Researcher: The target is a PqqD family protein from Dyadobacter sediminis.

Target sequence: MTTYSLKKQDLVHSTFGETSLWMIKENGHIVELNESAQFIIDLLSQQNQTADSILAAVCAEYDVAASECQSDVTQTIDDLVMAGLLDVC

Starting minibinder: GPAYDFKENPLYFKEKVGGVDLTVSIVEEDGEVVLTVDAEGPISLKDIIKFALRQAAEYEVSMVLKARPEGEDEYQEHEIKFGPEDKLLNQ

Co-folded model of the target and the binder:
Amino acid sequence: MTTYSLKKQDLVHSTFGETSLWMIKENGHIVELNESAQFIIDLLSQQNQTADSILAAVCAEYDVAASECQSDVTQTIDDLVMAGLLDVC
Amino acid sequence: GPAYDFKENPLYFKEKVGGVDLTVSIVEEDGEVVLTVDAEGPISLKDIIKFALRQAAEYEVSMVLKARPEGEDEYQEHEIKFGPEDKLLNQ
């Protein structure tokens, strides 16, 4: 069972309109997160999650069926891992 | 606490970002680290915020950014959060 965690390294962030800008201190990489990516980050700031628990939370928050958003949620998780904001456990 | 003491050692400098000169100060005021940026040319607020993220990362501290784009009379304020600092700092 794959579990995701928010990286323990220091992050810097700021709100920018409807989005946010996030920087990873170690490499200086900056990413812009949309509302759903911010929601996923907020979940992970509270506790580690599985892909299934993230999907369930997103579906509940946005009132959509899992079959309608699963690929988008999976892609968002993968993008956050590639950006260096999430660790895979 | 933060390693750098901005109350005793405020910083004042110019930095060129995207070909634009930024006049910068970093000062502790009323318990906050205030990063003030005056732009001397066309630069987006997004790029000023990115500069501010780099400053907060370098000094490992949250900052209040006060940014004044070229030709504007008023500063715009943005919170720059060094995380998870907000949840770990006891006030």

Modeller: Every structure and outcome here comes from prediction, with no measured affinities behind it.

Researcher: What does Arg54→Ala + Ile80→Pro do to the starting binder? Its helical Arg54 grazes target Met23, and Ile80, in a strand, grazes target Val12, His13 and Ser14.

Modeller: Computed binding goes down sharply, so the starting design remains the current lead. Pro80 only brushes target Thr15, and binder Glu79 loses its hydrogen bond to target Ser14. Proline lacks a backbone NH and may distort the strand, though the two substitutions are not separated.

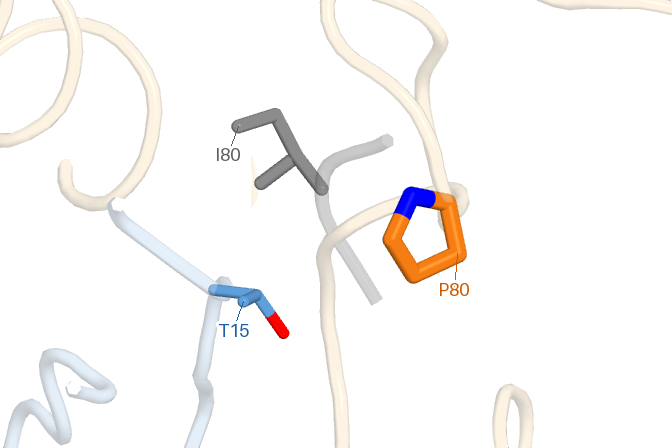
Ile80→Pro near target Thr15, with the old binder overlaid on the new pose; close-ups show old side chains gray, new ones orange and target residues blue. These views use one predicted model apiece and draw its polar contacts as dashes; the discussion ignores those that don't recur across predictions.

Researcher: And Lys46→Arg + Ala56→Arg, both in the helix? Lys46 lies against target Phe16 and forms a salt bridge with target Glu32, while Ala56 skims target Val12.

Modeller: This is predicted to be strongly deleterious, and no reliable complex emerges. Position 46 keeps its charge, so bulk at 56 is a plausible cause.

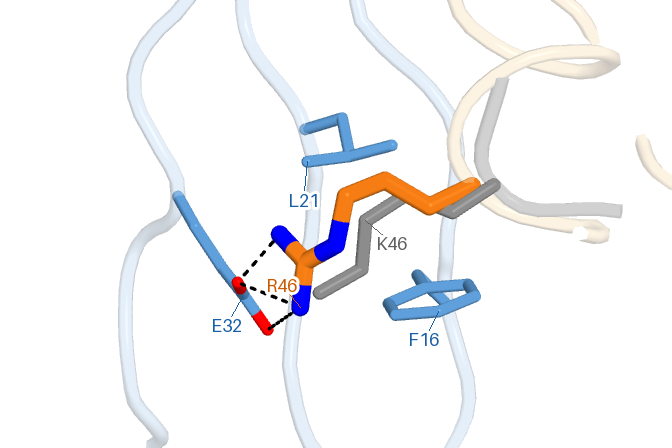
Lys46→Arg with target Phe16, Leu21 and Glu32.

Researcher: What about Leu53→Asn + Arg54→Tyr? Leu53 sits on the helix among target Val12, His13, Leu21, Met23 and Ile30; Arg54 hardly reaches the target.

Modeller: Predicted binding is far weaker, with the binder's placement uncertain. Polar asparagine probably suits that largely hydrophobic patch poorly, although the tyrosine could contribute.

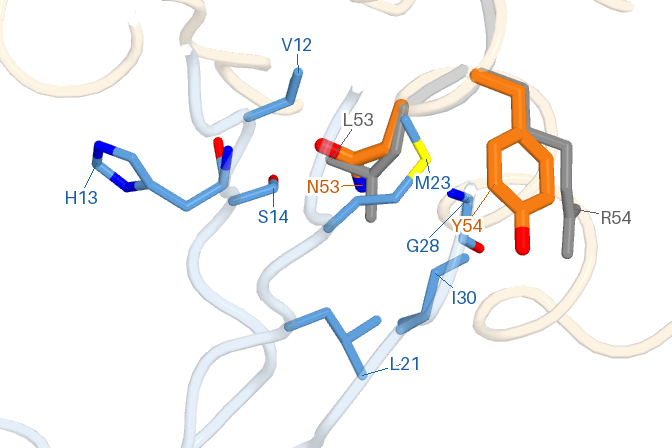
Leu53→Asn + Arg54→Tyr, overlaid on the earlier pose, near target Val12, Leu21, Met23 and Ile30.

Researcher: Next is Ala57→Leu + Lys81→Met. Helical Ala57 touches target Lys25, and Lys81, in the strand, meets target His13 through packing and a backbone hydrogen bond.

Modeller: The pair is predicted to be neutral and is not kept. Met81 preserves both interactions. Leu57 adds target Leu11, Val12 and Met23, but binder Leu53 leaves Met23 and binder Glu60 stops packing against Lys25, perhaps cancelling the gain.

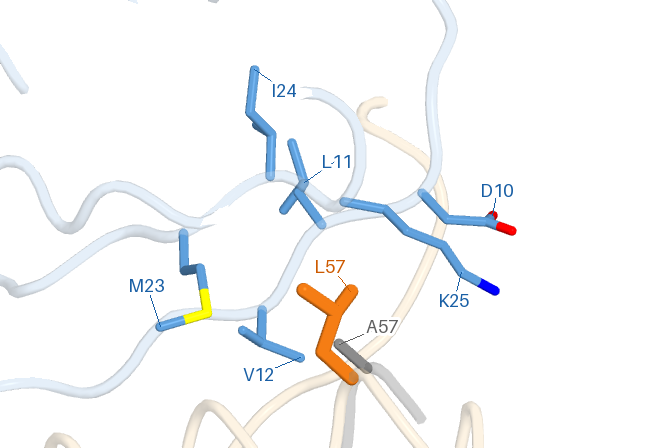
Ala57→Leu with target Leu11, Val12, Met23 and Lys25.

Researcher: How does Gly18→Lys + Val61→Thr + His78→Glu fare? The first two sit in loops without lasting target contact, and His78, in the strand, brushes target Ser14 and Thr15.

Modeller: Computed binding goes up, and this variant becomes the current lead. The contacts are essentially unchanged, so they neither explain the gain nor single out a substitution.

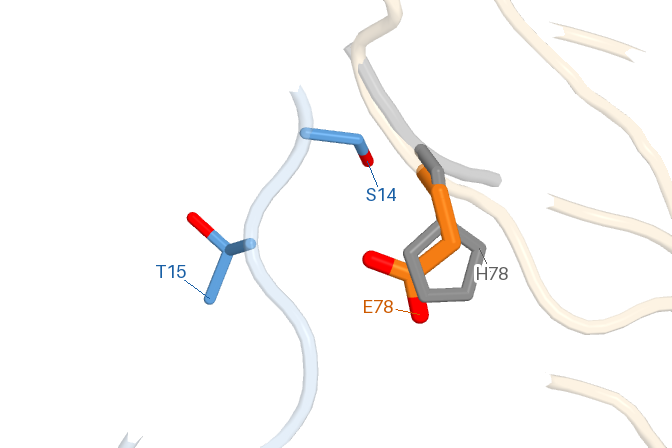
His78→Glu beside target Ser14 and Thr15.

Researcher: On that lead, what about Glu60→Ala + Phe82→Met? Glu60, in a loop, packs and pairs its charge with target Lys25. The strand's Phe82 touches target Asp10, Val12 and Lys25.

Modeller: Predicted binding is weaker, so the lead stands. Ala60 has no stable contact, and Met82 gives up Asp10. Less coverage around the target's Lys25 and Asp10 is a likely cause.

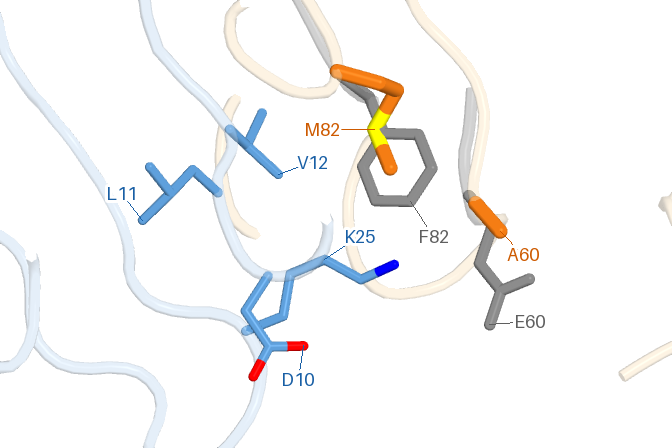
Phe82→Met + Glu60→Ala near target Asp10, Val12 and Lys25.

Researcher: And Leu53→Ile + Lys81→Glu? Both original residues touch target His13, with Leu53 also covering the hydrophobic patch.

Modeller: That is predicted to be deleterious. Glu81 keeps its contacts, while Ile53 holds the patch but loses His13. Isoleucine branches nearer the backbone and may fit less well, though the charge reversal at 81 could also matter.

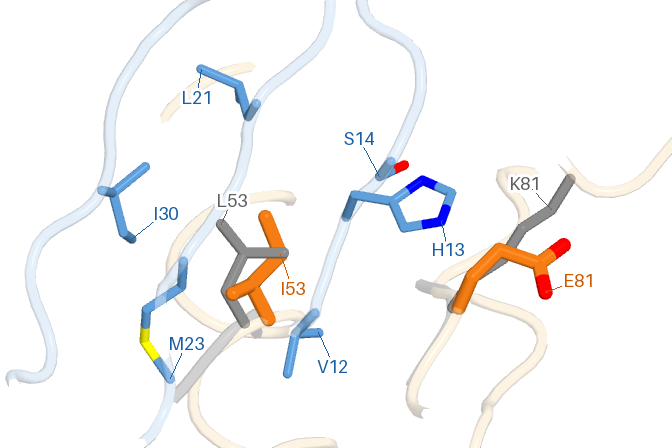
Leu53→Ile + Lys81→Glu with target Val12, His13, Leu21, Met23 and Ile30.

Researcher: Consider Lys81→Thr + Phe82→Val + Glu85→Gln. Lys81 rests on target His13, Phe82 on target Asp10, Val12 and Lys25, and the loop residue Glu85 on target Leu6.

Modeller: Computed binding barely moves, and the lead stays. Thr81 retains only the backbone bond, and Val82 only Val12. Gln85 adds target Leu11 and a backbone hydrogen bond with target Gln9, which may compensate.

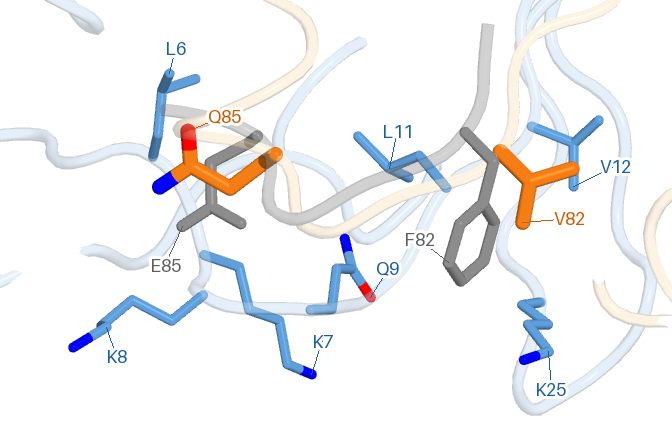
Glu85→Gln + Phe82→Val near target Leu6, Gln9, Leu11 and Val12.

Researcher: What happens with Leu53→Tyr + Ala56→Ile? Leu53 occupies the hydrophobic patch, and Ala56 just reaches target Val12.

Modeller: Predicted binding is much weaker. Tyr53 hydrogen-bonds to the backbone of target Ser14 and Leu21, but Ile56 finds no lasting partner and the binder shifts. Its Lys46 leaves target Phe16, and its Ala57 and Glu60 stop packing on target Lys25. The larger residues may force that displacement.

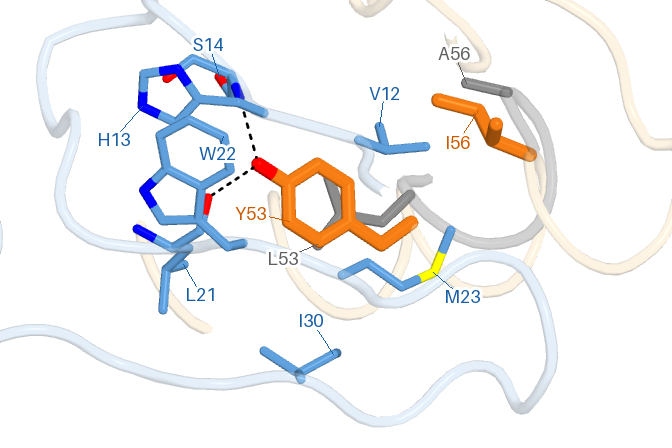
Leu53→Tyr + Ala56→Ile with target Val12, Ser14, Leu21 and Trp22.

Researcher: And Ile49→Val + Arg54→Lys, along the helix? Ile49 contacts target Leu21, and Arg54 grazes target Met23 and Ile30.

Modeller: Computed binding goes down. Val49 touches target Phe16 as well as Leu21, and Lys54 grazes the same residues as before. Binder Phe82 and Leu88 lose target Lys25 and His13, respectively, but the contacts offer no clear explanation.

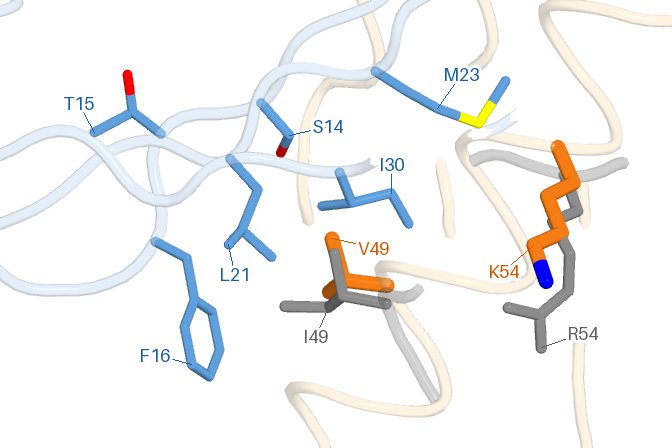
Ile49→Val + Arg54→Lys near target Phe16, Leu21, Met23 and Ile30.

Researcher: What about Arg54→Gln + Ala56→Pro? Arg54 lightly touches target Met23 and Ile30, as Ala56 does target Val12.

Modeller: They are predicted to be strongly deleterious, leaving no trustworthy binding arrangement. Proline interrupts a helix's hydrogen bonding and may disturb this whole face of the binder, though losing the arginine could matter too.

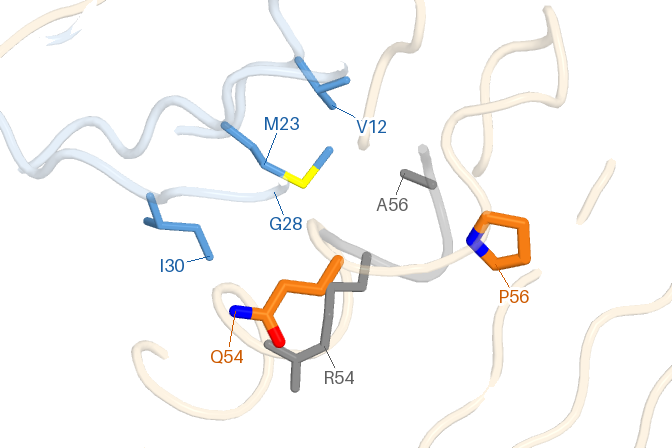
Arg54→Gln + Ala56→Pro with target Val12, Met23 and Ile30.

Researcher: How about Lys46→Trp + Leu53→Trp? Lys46 meets target Phe16 and Glu32, and Leu53 lies in the patch around target Leu21.

Modeller: Computed binding goes down steeply. Trp46 forfeits the salt bridge, and Trp53 spreads onto target Ser14, Phe16 and Trp22. The binder moves, pulling its Ile49 off Leu21 and its Ala57 off target Lys25. As with tyrosine, a large ring at 53 seems to gain contacts at the expense of the overall fit.

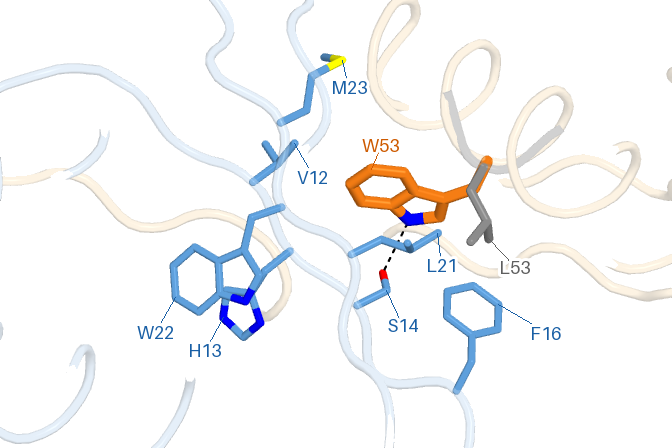
Leu53→Trp, with the old binder overlaid on the new pose, near target Ser14, Phe16, Leu21 and Trp22.

Researcher: Then there is Pro69→Phe + Gly83→Ile. Pro69 is in a loop with no regular target contact, while Gly83, in the strand, shares a backbone hydrogen bond with target Leu11.

Modeller: This is predicted to be beneficial and becomes the current lead. Ile83 keeps that bond and packs against target His13 and Trp22, while Phe69 makes no steady contact. A side chain at 83 plausibly fills space that glycine leaves empty and steadies the strand, but its effect is not isolated.

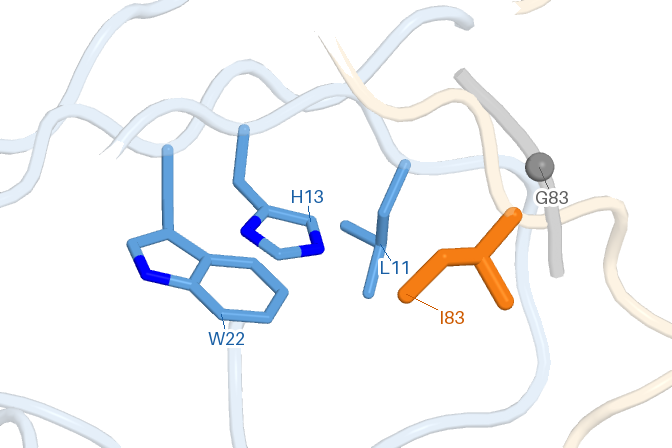
Gly83→Ile with target Leu11, His13 and Trp22.

Researcher: From there, what does Lys50→Met + Phe82→Trp + Leu89→Gly do? Helical Lys50 touches target Leu21 and Ile30, Phe82 now touches target Asp10, and Leu89, in the tail, touches target Gln47.

Modeller: Predicted binding is about the same, so none is carried forward. Trp82 adds target Leu11, Val12 and Lys25, while Met50 loses Leu21 and Gly89 loses Gln47. These changes may balance out.

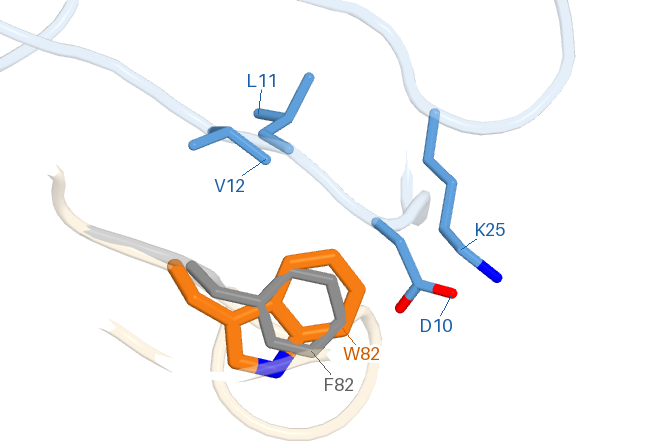
Phe82→Trp with target Asp10, Leu11, Val12 and Lys25.

Researcher: And Lys46→Glu + Ala57→Leu? Lys46 contacts target Phe16 and Glu32, and Ala57 now sits against target Met23 and Lys25.

Modeller: Predicted binding is weaker. Glu46 puts a negative charge beside Glu32. Leu57 adds target Asp10 and Val12, but binder Leu53 loses target Ile30. Since leucine at 57 appears in an earlier neutral variant, charge repulsion is the likelier cause.

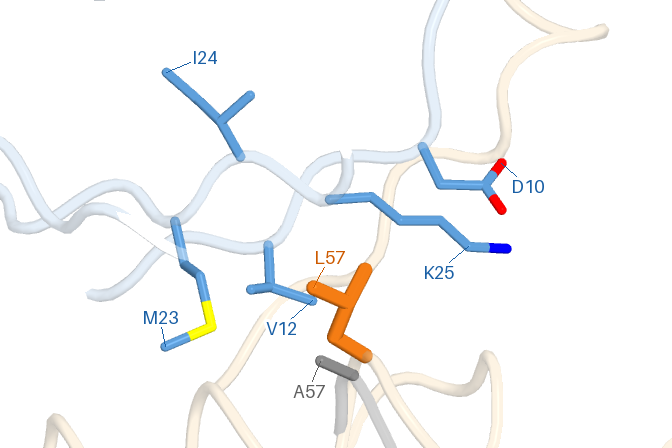
Ala57→Leu near target Asp10, Val12, Met23 and Lys25.

Researcher: What about Arg54→Thr + Ala57→Asp? Both original residues rest on target Met23, and Ala57 also on target Lys25.

Modeller: Computed binding goes down a long way, even though Asp57 forms a salt bridge with Lys25 and Thr54 keeps Met23. Burying a carboxylate beside target Val12 and Met23 may be costly, and both new residues tend to destabilize helices.

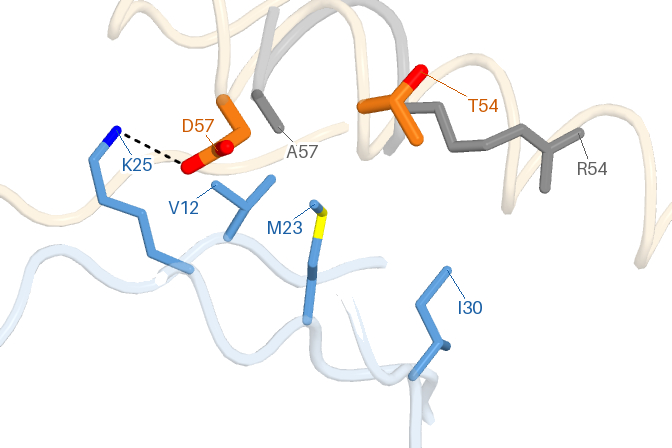
Ala57→Asp + Arg54→Thr with target Val12, Met23, Lys25 and Ile30.

Researcher: How does Ala57→Leu + Glu60→Lys compare? Ala57 touches target Met23 and Lys25; Glu60 bridges to Lys25 but also lies near the target's negative Asp10.

Modeller: It is predicted to be deleterious. Lys60 pairs with Asp10 but faces the like charge of Lys25. Leu57 again reaches Asp10 and target Val12, while binder Leu53 loses target Ile30. Repulsion, crowding or both could be responsible.

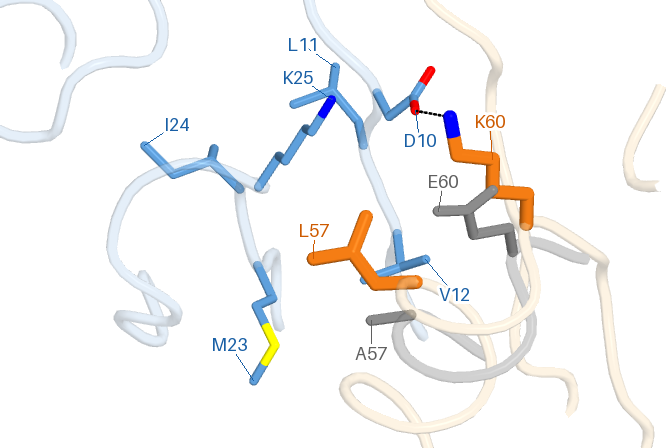
Ala57→Leu + Glu60→Lys near target Asp10, Val12, Met23 and Lys25.

Researcher: And Glu78→Leu + Ile83→Asp, in the strand? Glu78 skims target Ser14, Thr15 and Phe16. Ile83 bonds to the backbone of target Leu11 and packs against target His13 and Trp22.

Modeller: The variant is predicted to be neutral, leaving the lead in place. Leu78 packs against Phe16. Asp83 loses the packing but keeps the backbone bond and hydrogen-bonds to His13, so position 83 may accept either kind of contact, unless Leu78 masks a loss.

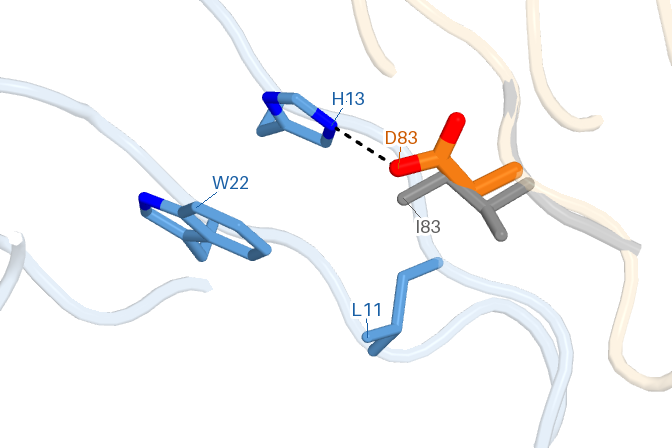
Ile83→Asp with target Leu11, His13 and Trp22.

Researcher: What about Glu60→Gln + Lys81→Tyr? Glu60 has its packing and salt bridge with target Lys25, and Lys81 its packing and backbone bond with target His13.

Modeller: Computed binding is essentially unchanged, and the lead stays. Tyr81 keeps both interactions. Gln60 still lies against Lys25, shedding both the salt bridge and the repulsion from target Asp10, which suggests the negative charge is dispensable.

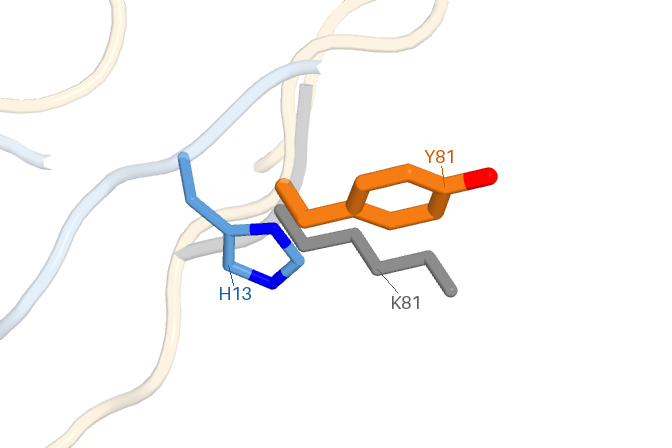
Lys81→Tyr beside target His13.

Researcher: Which design is best overall?

Modeller: The current lead, carrying Gly18→Lys + Val61→Thr + Pro69→Phe + His78→Glu + Gly83→Ile. Its predicted binding is far stronger than the starting design's, and its modelled interface is confident.

Final sequence: GPAYDFKENPLYFKEKVKGVDLTVSIVEEDGEVVLTVDAEGPISLKDIIKFALRQAAEYETSMVLKARFEGEDEYQEEEIKFIPEDKLLNQ

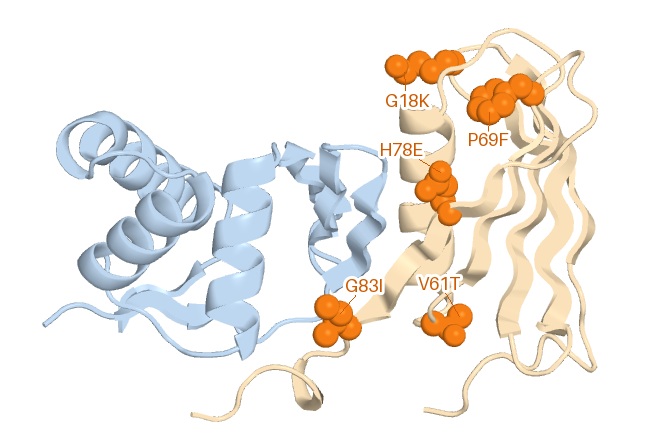
The final complex, with the target pale blue, the binder pale orange and side chains that differ from the start as orange spheres.

Researcher: What does this target want from a binder?

Modeller: The predictions favor a helix over its hydrophobic patch and a strand alongside its residues 11 to 14, though every variant combines substitutions, so individual preferences are inferred.

On the binder's helix, they favor leucine at 53, against target Val12, His13, Leu21, Met23 and Ile30, flanked by Ile49, Lys50 and Arg54. Alanine suits 56 and 57, and lysine at 46 complements target Glu32. Just beyond the helix, glutamate or glutamine at 60 covers target Lys25.

On the binder's strand, they favor backbone hydrogen bonds from 79, 81 and 83 to target Ser14, His13 and Leu11, respectively. Side chains at 81 and 82 can vary, while 83 appears to benefit from one that reaches His13.

They disfavor proline in the helix or strand, asparagine or large rings at 53, bulk at 56, aspartate at 57, and charge reversals at 46 or 60. Extra contacts bring no predicted gain in the variants where the binder shifts out of position.